Mutating a nanobody against a DUF4926 domain-containing protein

The target was a DUF4926 domain-containing protein from Eubacteriales, and the sequence used may be just one domain of it.

Target sequence: MYYKQVMLYAVRTPCGEDVIEGEFVGVRTKSGNEYYGILYDVGSEELKVVVVTDSDKEVSIKYSDIESLSPESKDF

Starting nanobody (VHH) sequence: QVQLAESGGGLVQPGGSLRLSCSASGGDSVFLIMGWYRQAPGKQRELVASIRTNSKGITNYADSVKGRFTISRDNVEKRVYLEMNNLKPEDTAVYYCNAERVRNEYWGQGTQVTVSS

Predicted structure:
Amino acid sequence: MYYKQVMLYAVRTPCGEDVIEGEFVGVRTKSGNEYYGILYDVGSEELKVVVVTDSDKEVSIKYSDIESLSPESKDF
Amino acid sequence: QVQLAESGGGLVQPGGSLRLSCSASGGDSVFLIMGWYRQAPGKQRELVASIRTNSKGITNYADSVKGRFTISRDNVEKRVYLEMNNLKPEDTAVYYCNAERVRNEYWGQGTQVTVSS
């Protein structure tokens, strides 16, 4: 049994919700695209999602193109 | 299930070098942190080196290996490497690959590194 410090990167949505790197997320873009996958990389101007429907495919999405971002349950 | 496989361990003389490799297979093999721990007989398992696998690329090293060991990763494949140089008898241990995503942590079975004349 041990405790360890962890450092977690997150994106804060306009509604004040924090979505943490590593969580399953759904992203809807203003251009009409929808993505479901793992929030892989939270950057300063964009985030990357690894899409679950096509293993290991990374999609970069600029924050300016995000209509909605929400945590999702992994659906099998 | 996620499985981590280590390779590259062995017997080496003091001052020698080894390169460890760890690969992930099965399950959702998408991790944010990968790294290496080691455990010598009668000692606690300790962090050797870790790396964030995304663009942040932040590395962390135990003080005892700084300047001698280098952790790196393959951007295309979910693999992590530990380059071990100027090896010393005190580096003798079982080396374990470790991978993390948020609240999930995975361990390999370990690979023996022995540094002896």

The site spanned target strand residues, including Y9, E58, G22, F24, I38, Y40, D41 and V50, and loop residues, including the N-terminal stretch from M1 to L8, E21 and D56. Numbering runs sequentially along each chain and follows no antibody scheme. All structures and binding outcomes here were computed, and none was measured.

Variant 1. For R52K/N54D, binding was expected to be weaker than that of the starting design. In the binder's CDR2, R52 had hydrogen-bonded to the backbone of target M7. Binder N54 had hydrogen-bonded to target E21 and the Y40 backbone while resting against Y40 and D41. The variant could not be placed reliably on the target, so its contacts were unknown. An aspartate beside acidic residues was a plausible liability, but this pair did not separate the effects of its mutations.

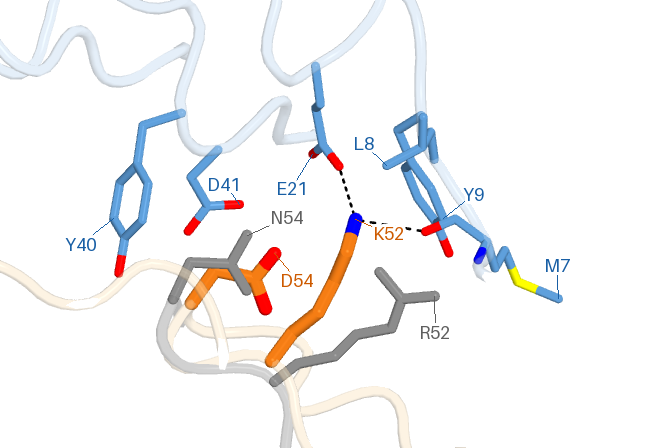
Close-up of R52K/N54D near target M7, E21, Y40 and D41, with old side chains gray, new ones orange and target residues blue. In every panel, a dashed line is a polar contact in that particular model; a bond that most other predictions lack is treated as absent in the text.

Variant 2. Modelling of V30T/L32R against the target placed it below the starting design. In CDR1, binder V30 had lain against target I38, Y40 and V50, and binder L32 against target E21, G22 and Y40. No dependable bound arrangement emerged for the variant. Both mutations brought polar groups to a largely nonpolar surface, where shedding water may have been costly, though either could have been responsible.

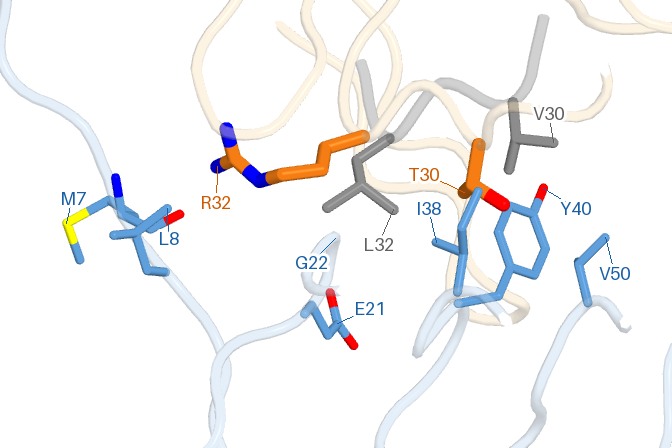
V30T/L32R laid onto the earlier design's pose, with target E21, G22, I38, Y40 and V50.

Variant 3. Under I58V, predicted binding to the target was essentially unaffected. Neither isoleucine nor valine at this binder CDR2 position kept up a consistent contact with the target, so removing a methyl group apparently cost nothing. The starting design was retained.

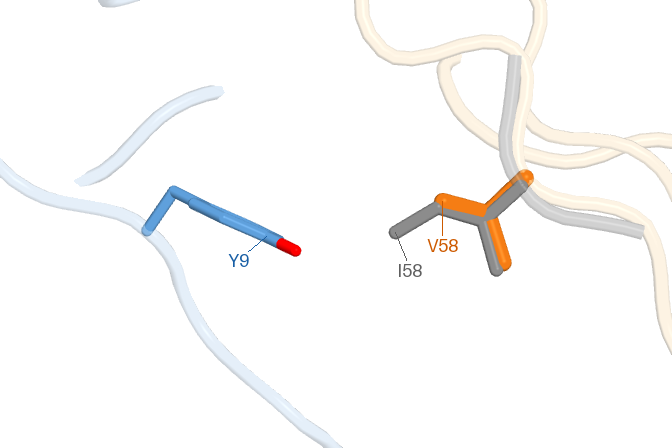
Close-up of I58V with target Y9.

Variant 4. The L32F variant's modelled affinity stayed about level with the starting design's. Binder F32 kept the leucine's contact with target Y40 but exchanged E21 and G22 for I38. Elsewhere, binder R52 gained packing on target L8 and a hydrogen bond to the E21 backbone, and binder V102 reached target I38. The larger ring seemed to be accommodated by rearranging contacts, without net benefit, and it was not kept.

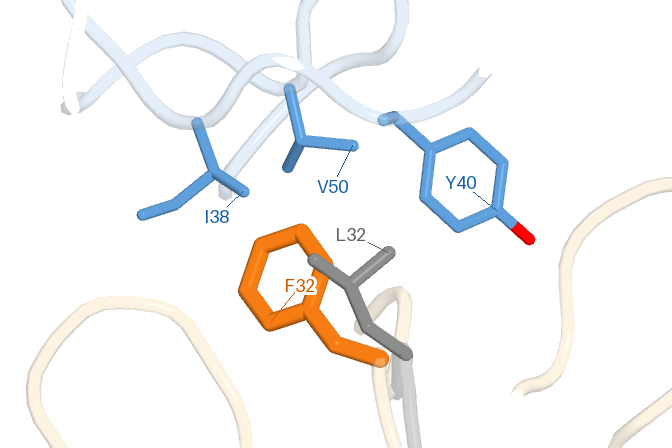
L32F with target I38, Y40 and V50, the old binder laid onto the new pose.

Variant 5. Following N54H, the binder was predicted to hold the target less tightly. The amide of binder N54 had supplied hydrogen bonds to target E21 and the Y40 backbone, and with histidine the binding orientation became uncertain. An imidazole can also donate hydrogen bonds, but its size and geometry probably fitted poorly among target E21, Y40 and D41.

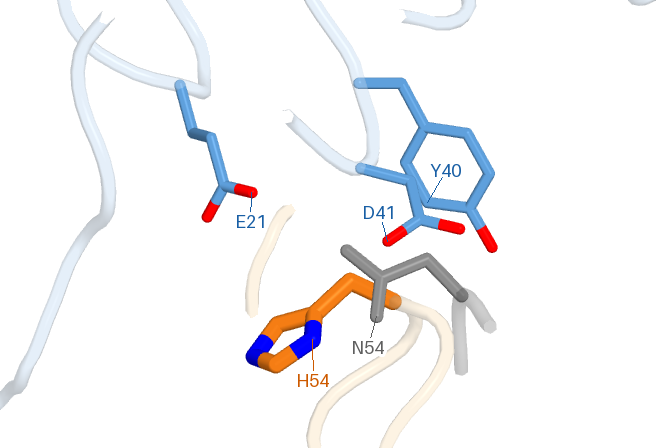
Close-up of N54H with target E21, Y40 and D41.

Variant 6. With K56F introduced, the nanobody was modelled as a looser partner for the target. Binder K56, in CDR2, had lain along target Y9, formed salt bridges with E21 and D41, and hydrogen-bonded to the V42 backbone. The variant gave no trustworthy complex. Phenylalanine offers a nonpolar surface but neither charge nor a side-chain donor, so it probably could not replace the lysine's polar interactions.

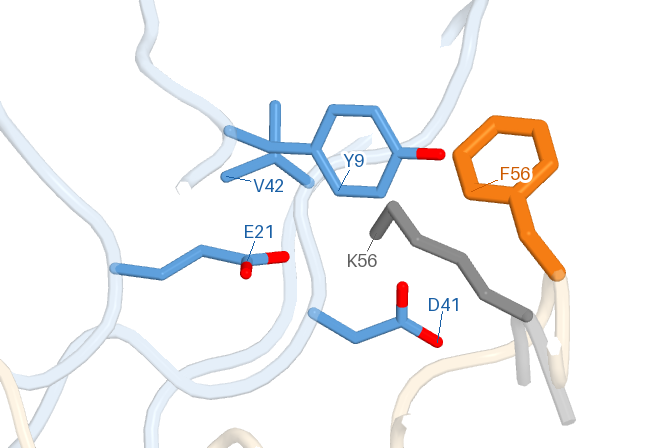
Close-up of K56F with target Y9, E21, D41 and V42.

Variant 7. For D28R, binding was expected to be on par with the starting design's. Binder D28, in CDR1, had formed a salt bridge with target K74. The arginine instead leaned on target V52 and hydrogen-bonded to its backbone. One interaction appeared to compensate for the other, suggesting that this position tolerated either charge. The mutation was not carried forward.

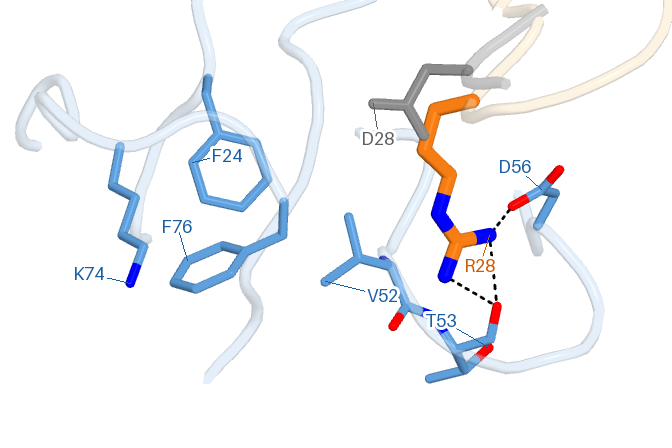
Close-up of D28R with target V52, D56 and K74.

Variant 8. Modelling of L32I placed it above the starting design. Binder I32 touched the same target residues as the leucine had, E21, G22 and Y40, while binder V102 in CDR3 gained contact with target E23. The β-branched side chain may have fitted this surface more snugly, but such similar contacts did little to explain the gain. This became the best design so far.

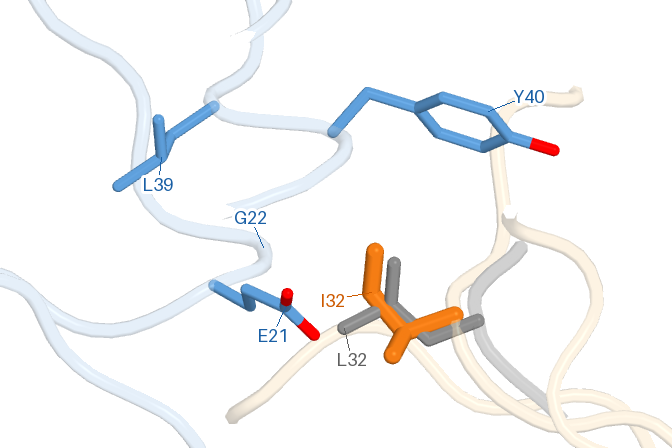
Close-up of L32I with target E21, G22 and Y40.

Variant 9. Under R52V, predicted binding was better than with L32I alone. In that background, binder R52 had hydrogen-bonded to the backbone of target M7 and rested on Y9, whereas the valine sat against target L8. Binder I33 gained contacts with target V6 and L8, and framework Y37 with target Y2, while binder R101 left target G22. Replacing a long, charged side chain with a compact nonpolar one may have let the target's N-terminal stretch settle closer. L32I/R52V became the best design so far.

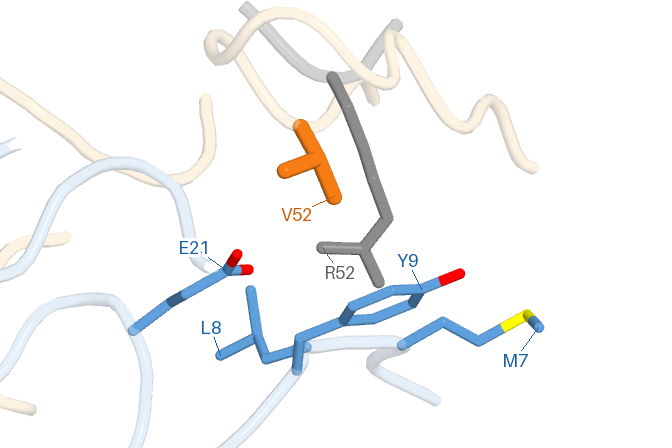
Close-up of R52V with target M7, L8, Y9 and E21.

Variant 10. The N54D variant's predicted affinity sank far below that of the best design so far. Binder D54 still touched target E21 and D41, but it put a negative charge beside theirs and lacked the asparagine's hydrogen bonds to target E21 and the Y40 backbone. Binder T53 also lost a hydrogen bond to target Y40, although binder R45 gained contact with target Y2. Since the shape barely changed, repulsion and the missing donor were the likely causes. This suggested that N54D could have accounted for the decline in variant 1.

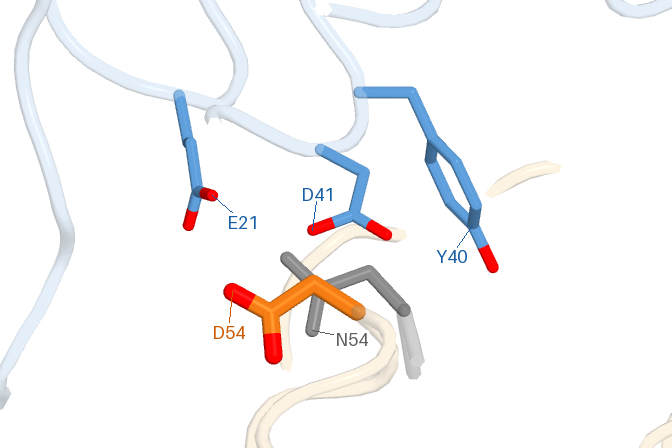
Close-up of N54D with target E21, Y40 and D41.

Variant 11. Following K56R, the binder was predicted to bind much less tightly than the best design so far. Binder R56 retained the contact with target Y9 and the salt bridge to E21, and it found the M7 backbone, but it no longer engaged D41 or the V42 backbone. Binder N54 picked up a hydrogen bond to target D41. However, binder I32 lost its packing on target Y40, binder T53 a hydrogen bond to that tyrosine, and binder I33 its contact with target L8. Together with K56F, this implied that the site needed lysine's compact ammonium group, and that positive charge alone was insufficient.

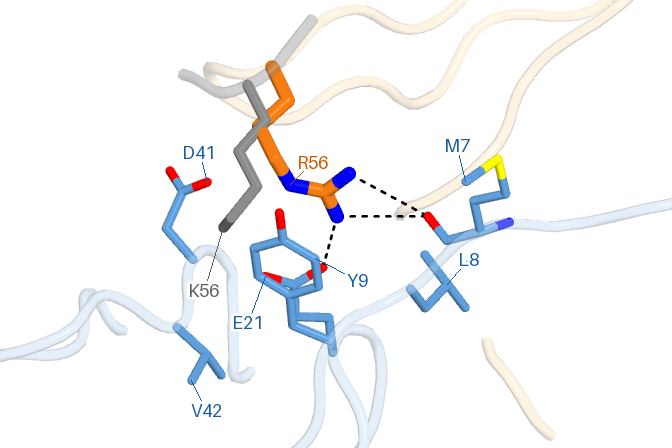
Close-up of K56R with target M7, Y9, E21, D41 and V42.

Variant 12. With N98Y introduced, the nanobody was modelled as about the same partner as the best design so far. Binder N98, in CDR3, had only grazed target K4, while the tyrosine lay against it and hydrogen-bonded to it. Binder Q44 and R45 also gained interactions with target Y2, and binder V30 with target S55. These additions brought no clear advantage, for reasons the contacts did not reveal, and the mutation was dropped.

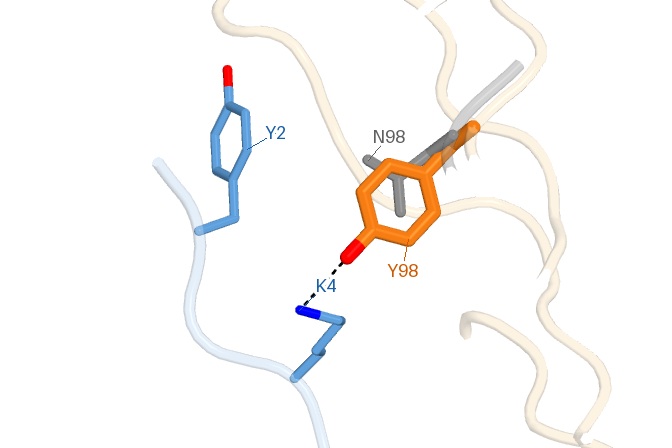
Close-up of N98Y with target Y2 and K4.

Variant 13. For I33W, binding was expected to be far weaker than that of the best design so far. Binder I33, in CDR1, had nestled against target V6 and L8. With tryptophan there, the nanobody found no convincing position on the target. The indole was probably too bulky for the space beside the target's N-terminal stretch, despite being hydrophobic.

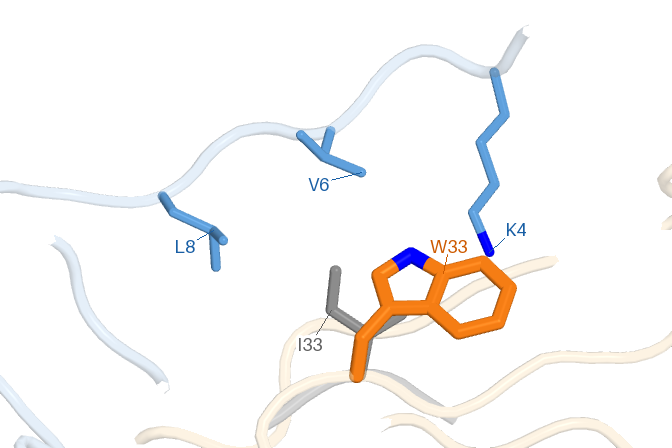
I33W laid onto the earlier design's pose, with target K4, V6 and L8.

Variant 14. Modelling of V102I placed it roughly level with the best design so far. Binder V102 had rested on target G22 and E23, whereas the isoleucine only brushed G22, F24 and F76. The extra methyl group seemed to find no pocket to fill, and the valine was retained.

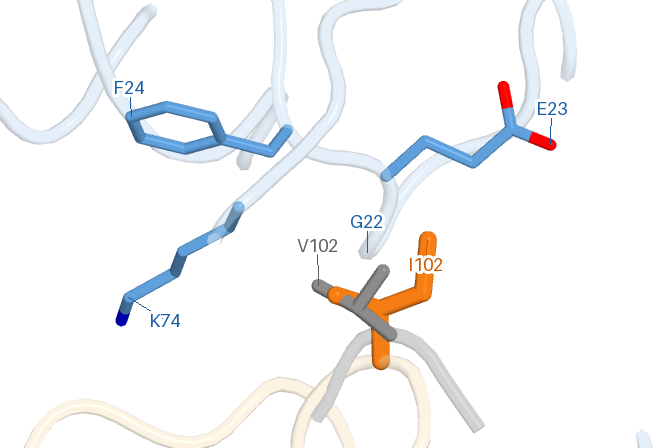
Close-up of V102I with target G22, E23 and F24.

Variant 15. Under V30N, predicted binding was far worse than for the best design so far. Binder V30 had by now been sitting against target Y40, V50 and D56, and the asparagine kept only V50. Its amide gained no hydrogen bond to the target to offset the lost packing. A preference for a nonpolar side chain here would also fit variant 2, although V30T was never tested alone.

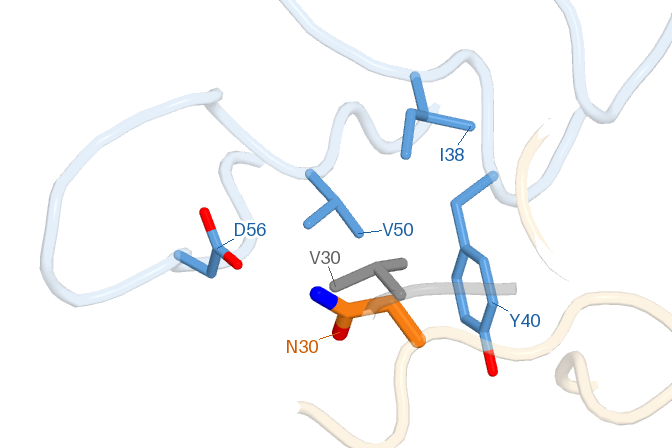
Close-up of V30N with target I38, Y40, V50 and D56.

Variant 16. The D28K/I58F variant's predicted affinity rose far above that of the best design so far. In that design, binder D28 had sat near the like-charged target D56, and the lysine made only glancing contact with target D56 and F76. Binder I58 had come to touch target M7, and the phenylalanine covered both M7 and Y9. The binder also shifted on the target. The backbones of its S29 and V30 formed hydrogen bonds to target D56, and its framework K78 made a salt bridge with target E58. Meanwhile, binder I32 lost contact with target E21, binder I33 with target L8, and binder V102 with target G22. Relief of repulsion and broader aromatic packing were both plausible contributors. Neither mutation could be credited alone, and the earlier D28R had been neutral in a background where the aspartate paired with target K74. Both mutations were carried forward.

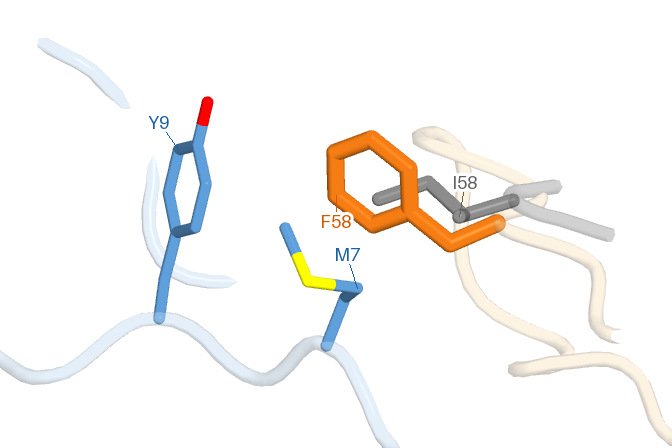
Close-up of I58F with target M7 and Y9.

Variant 17. Following I32R, the binder was predicted to hold the target far less tightly than the best design so far. Binder I32 had been lodged against target L8, G22 and Y40, and the arginine variant yielded no reliable complex. Leucine, phenylalanine and isoleucine had all been accommodated here, while both variants containing arginine had declined. The position therefore seemed to need a hydrophobic side chain, despite the acidic residues nearby.

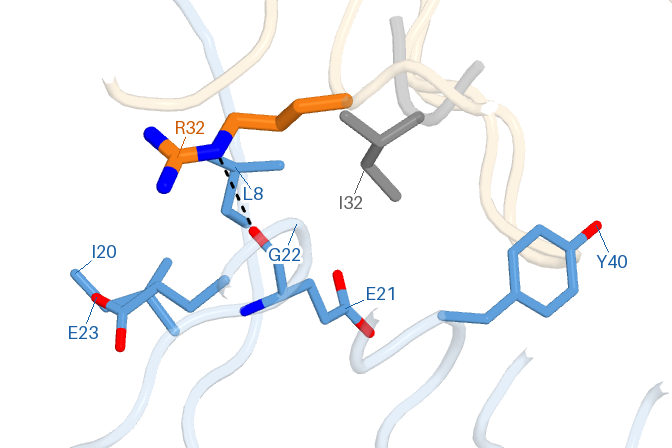
Close-up of I32R with target L8, E21, G22, E23 and Y40.

Variant 18. With I33P introduced, the nanobody was modelled as a much looser partner than the best design so far. Binder P33 still touched target V6, as the isoleucine had. Elsewhere, hydrogen bonds were lost from the binder's V30 backbone to target D56 and from binder T53 to target Y40, along with the salt bridge from binder R101 to target D56. New contacts from binder K28 to target V52, binder V30 to target I38 and binder N98 to target K4 evidently did not compensate. Proline restricts the backbone and lacks an amide hydrogen, so it may have distorted CDR1 and its neighbors. The mutation was not kept.

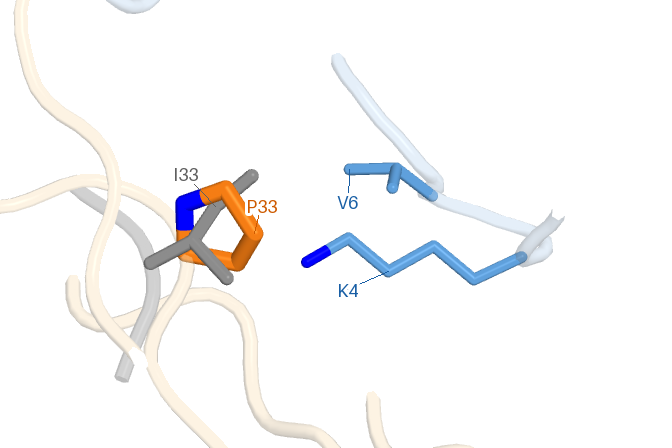
Close-up of I33P with target K4 and V6.

The best design overall was variant 16, carrying D28K/L32I/R52V/I58F. It was predicted to bind far better than the starting nanobody, and its interface was modelled with confidence.

Final sequence: QVQLAESGGGLVQPGGSLRLSCSASGGKSVFIIMGWYRQAPGKQRELVASIVTNSKGFTNYADSVKGRFTISRDNVEKRVYLEMNNLKPEDTAVYYCNAERVRNEYWGQGTQVTVSS

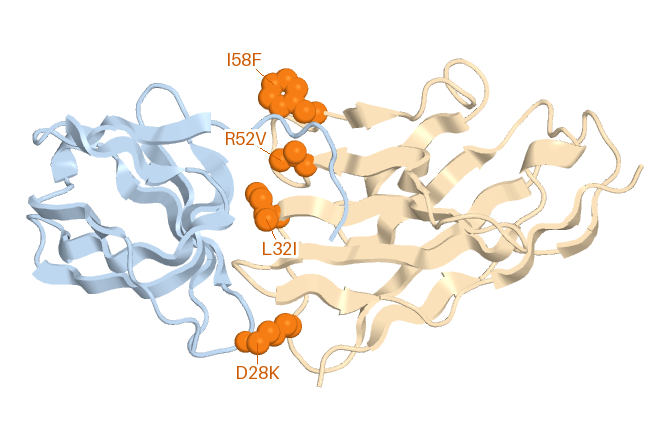
The whole final complex, with the target pale blue, the binder pale orange and side chains that differ from the start shown as orange spheres.

Against this target, the predictions favored a precise polar arrangement in CDR2. Binder N54 served as a small, neutral donor to target E21 and the Y40 backbone, and binder K56 bridged target E21 and D41 while reaching the V42 backbone. Binder T53 and S55 added hydrogen bonds to target Y40 and D41, though they were never varied.

Around this, the predictions favored modestly sized hydrophobic side chains on the binder: V30 on target Y40 and V50, I32 on target L8, G22 and Y40, I33 on target V6, and V52 on target L8. Binder F58 over target M7 and Y9 and binder K28 near target D56 were supported only as a pair. Framework and CDR3 residues, including binder Y37, E100 and W107, held the target's N-terminus, while enlarging binder residues 98 or 102 brought no predicted gain. The binder changes to avoid, by these predictions, were aspartate or histidine at 54, arginine or phenylalanine at 56, asparagine at 30, arginine at 32, and tryptophan or proline at 33.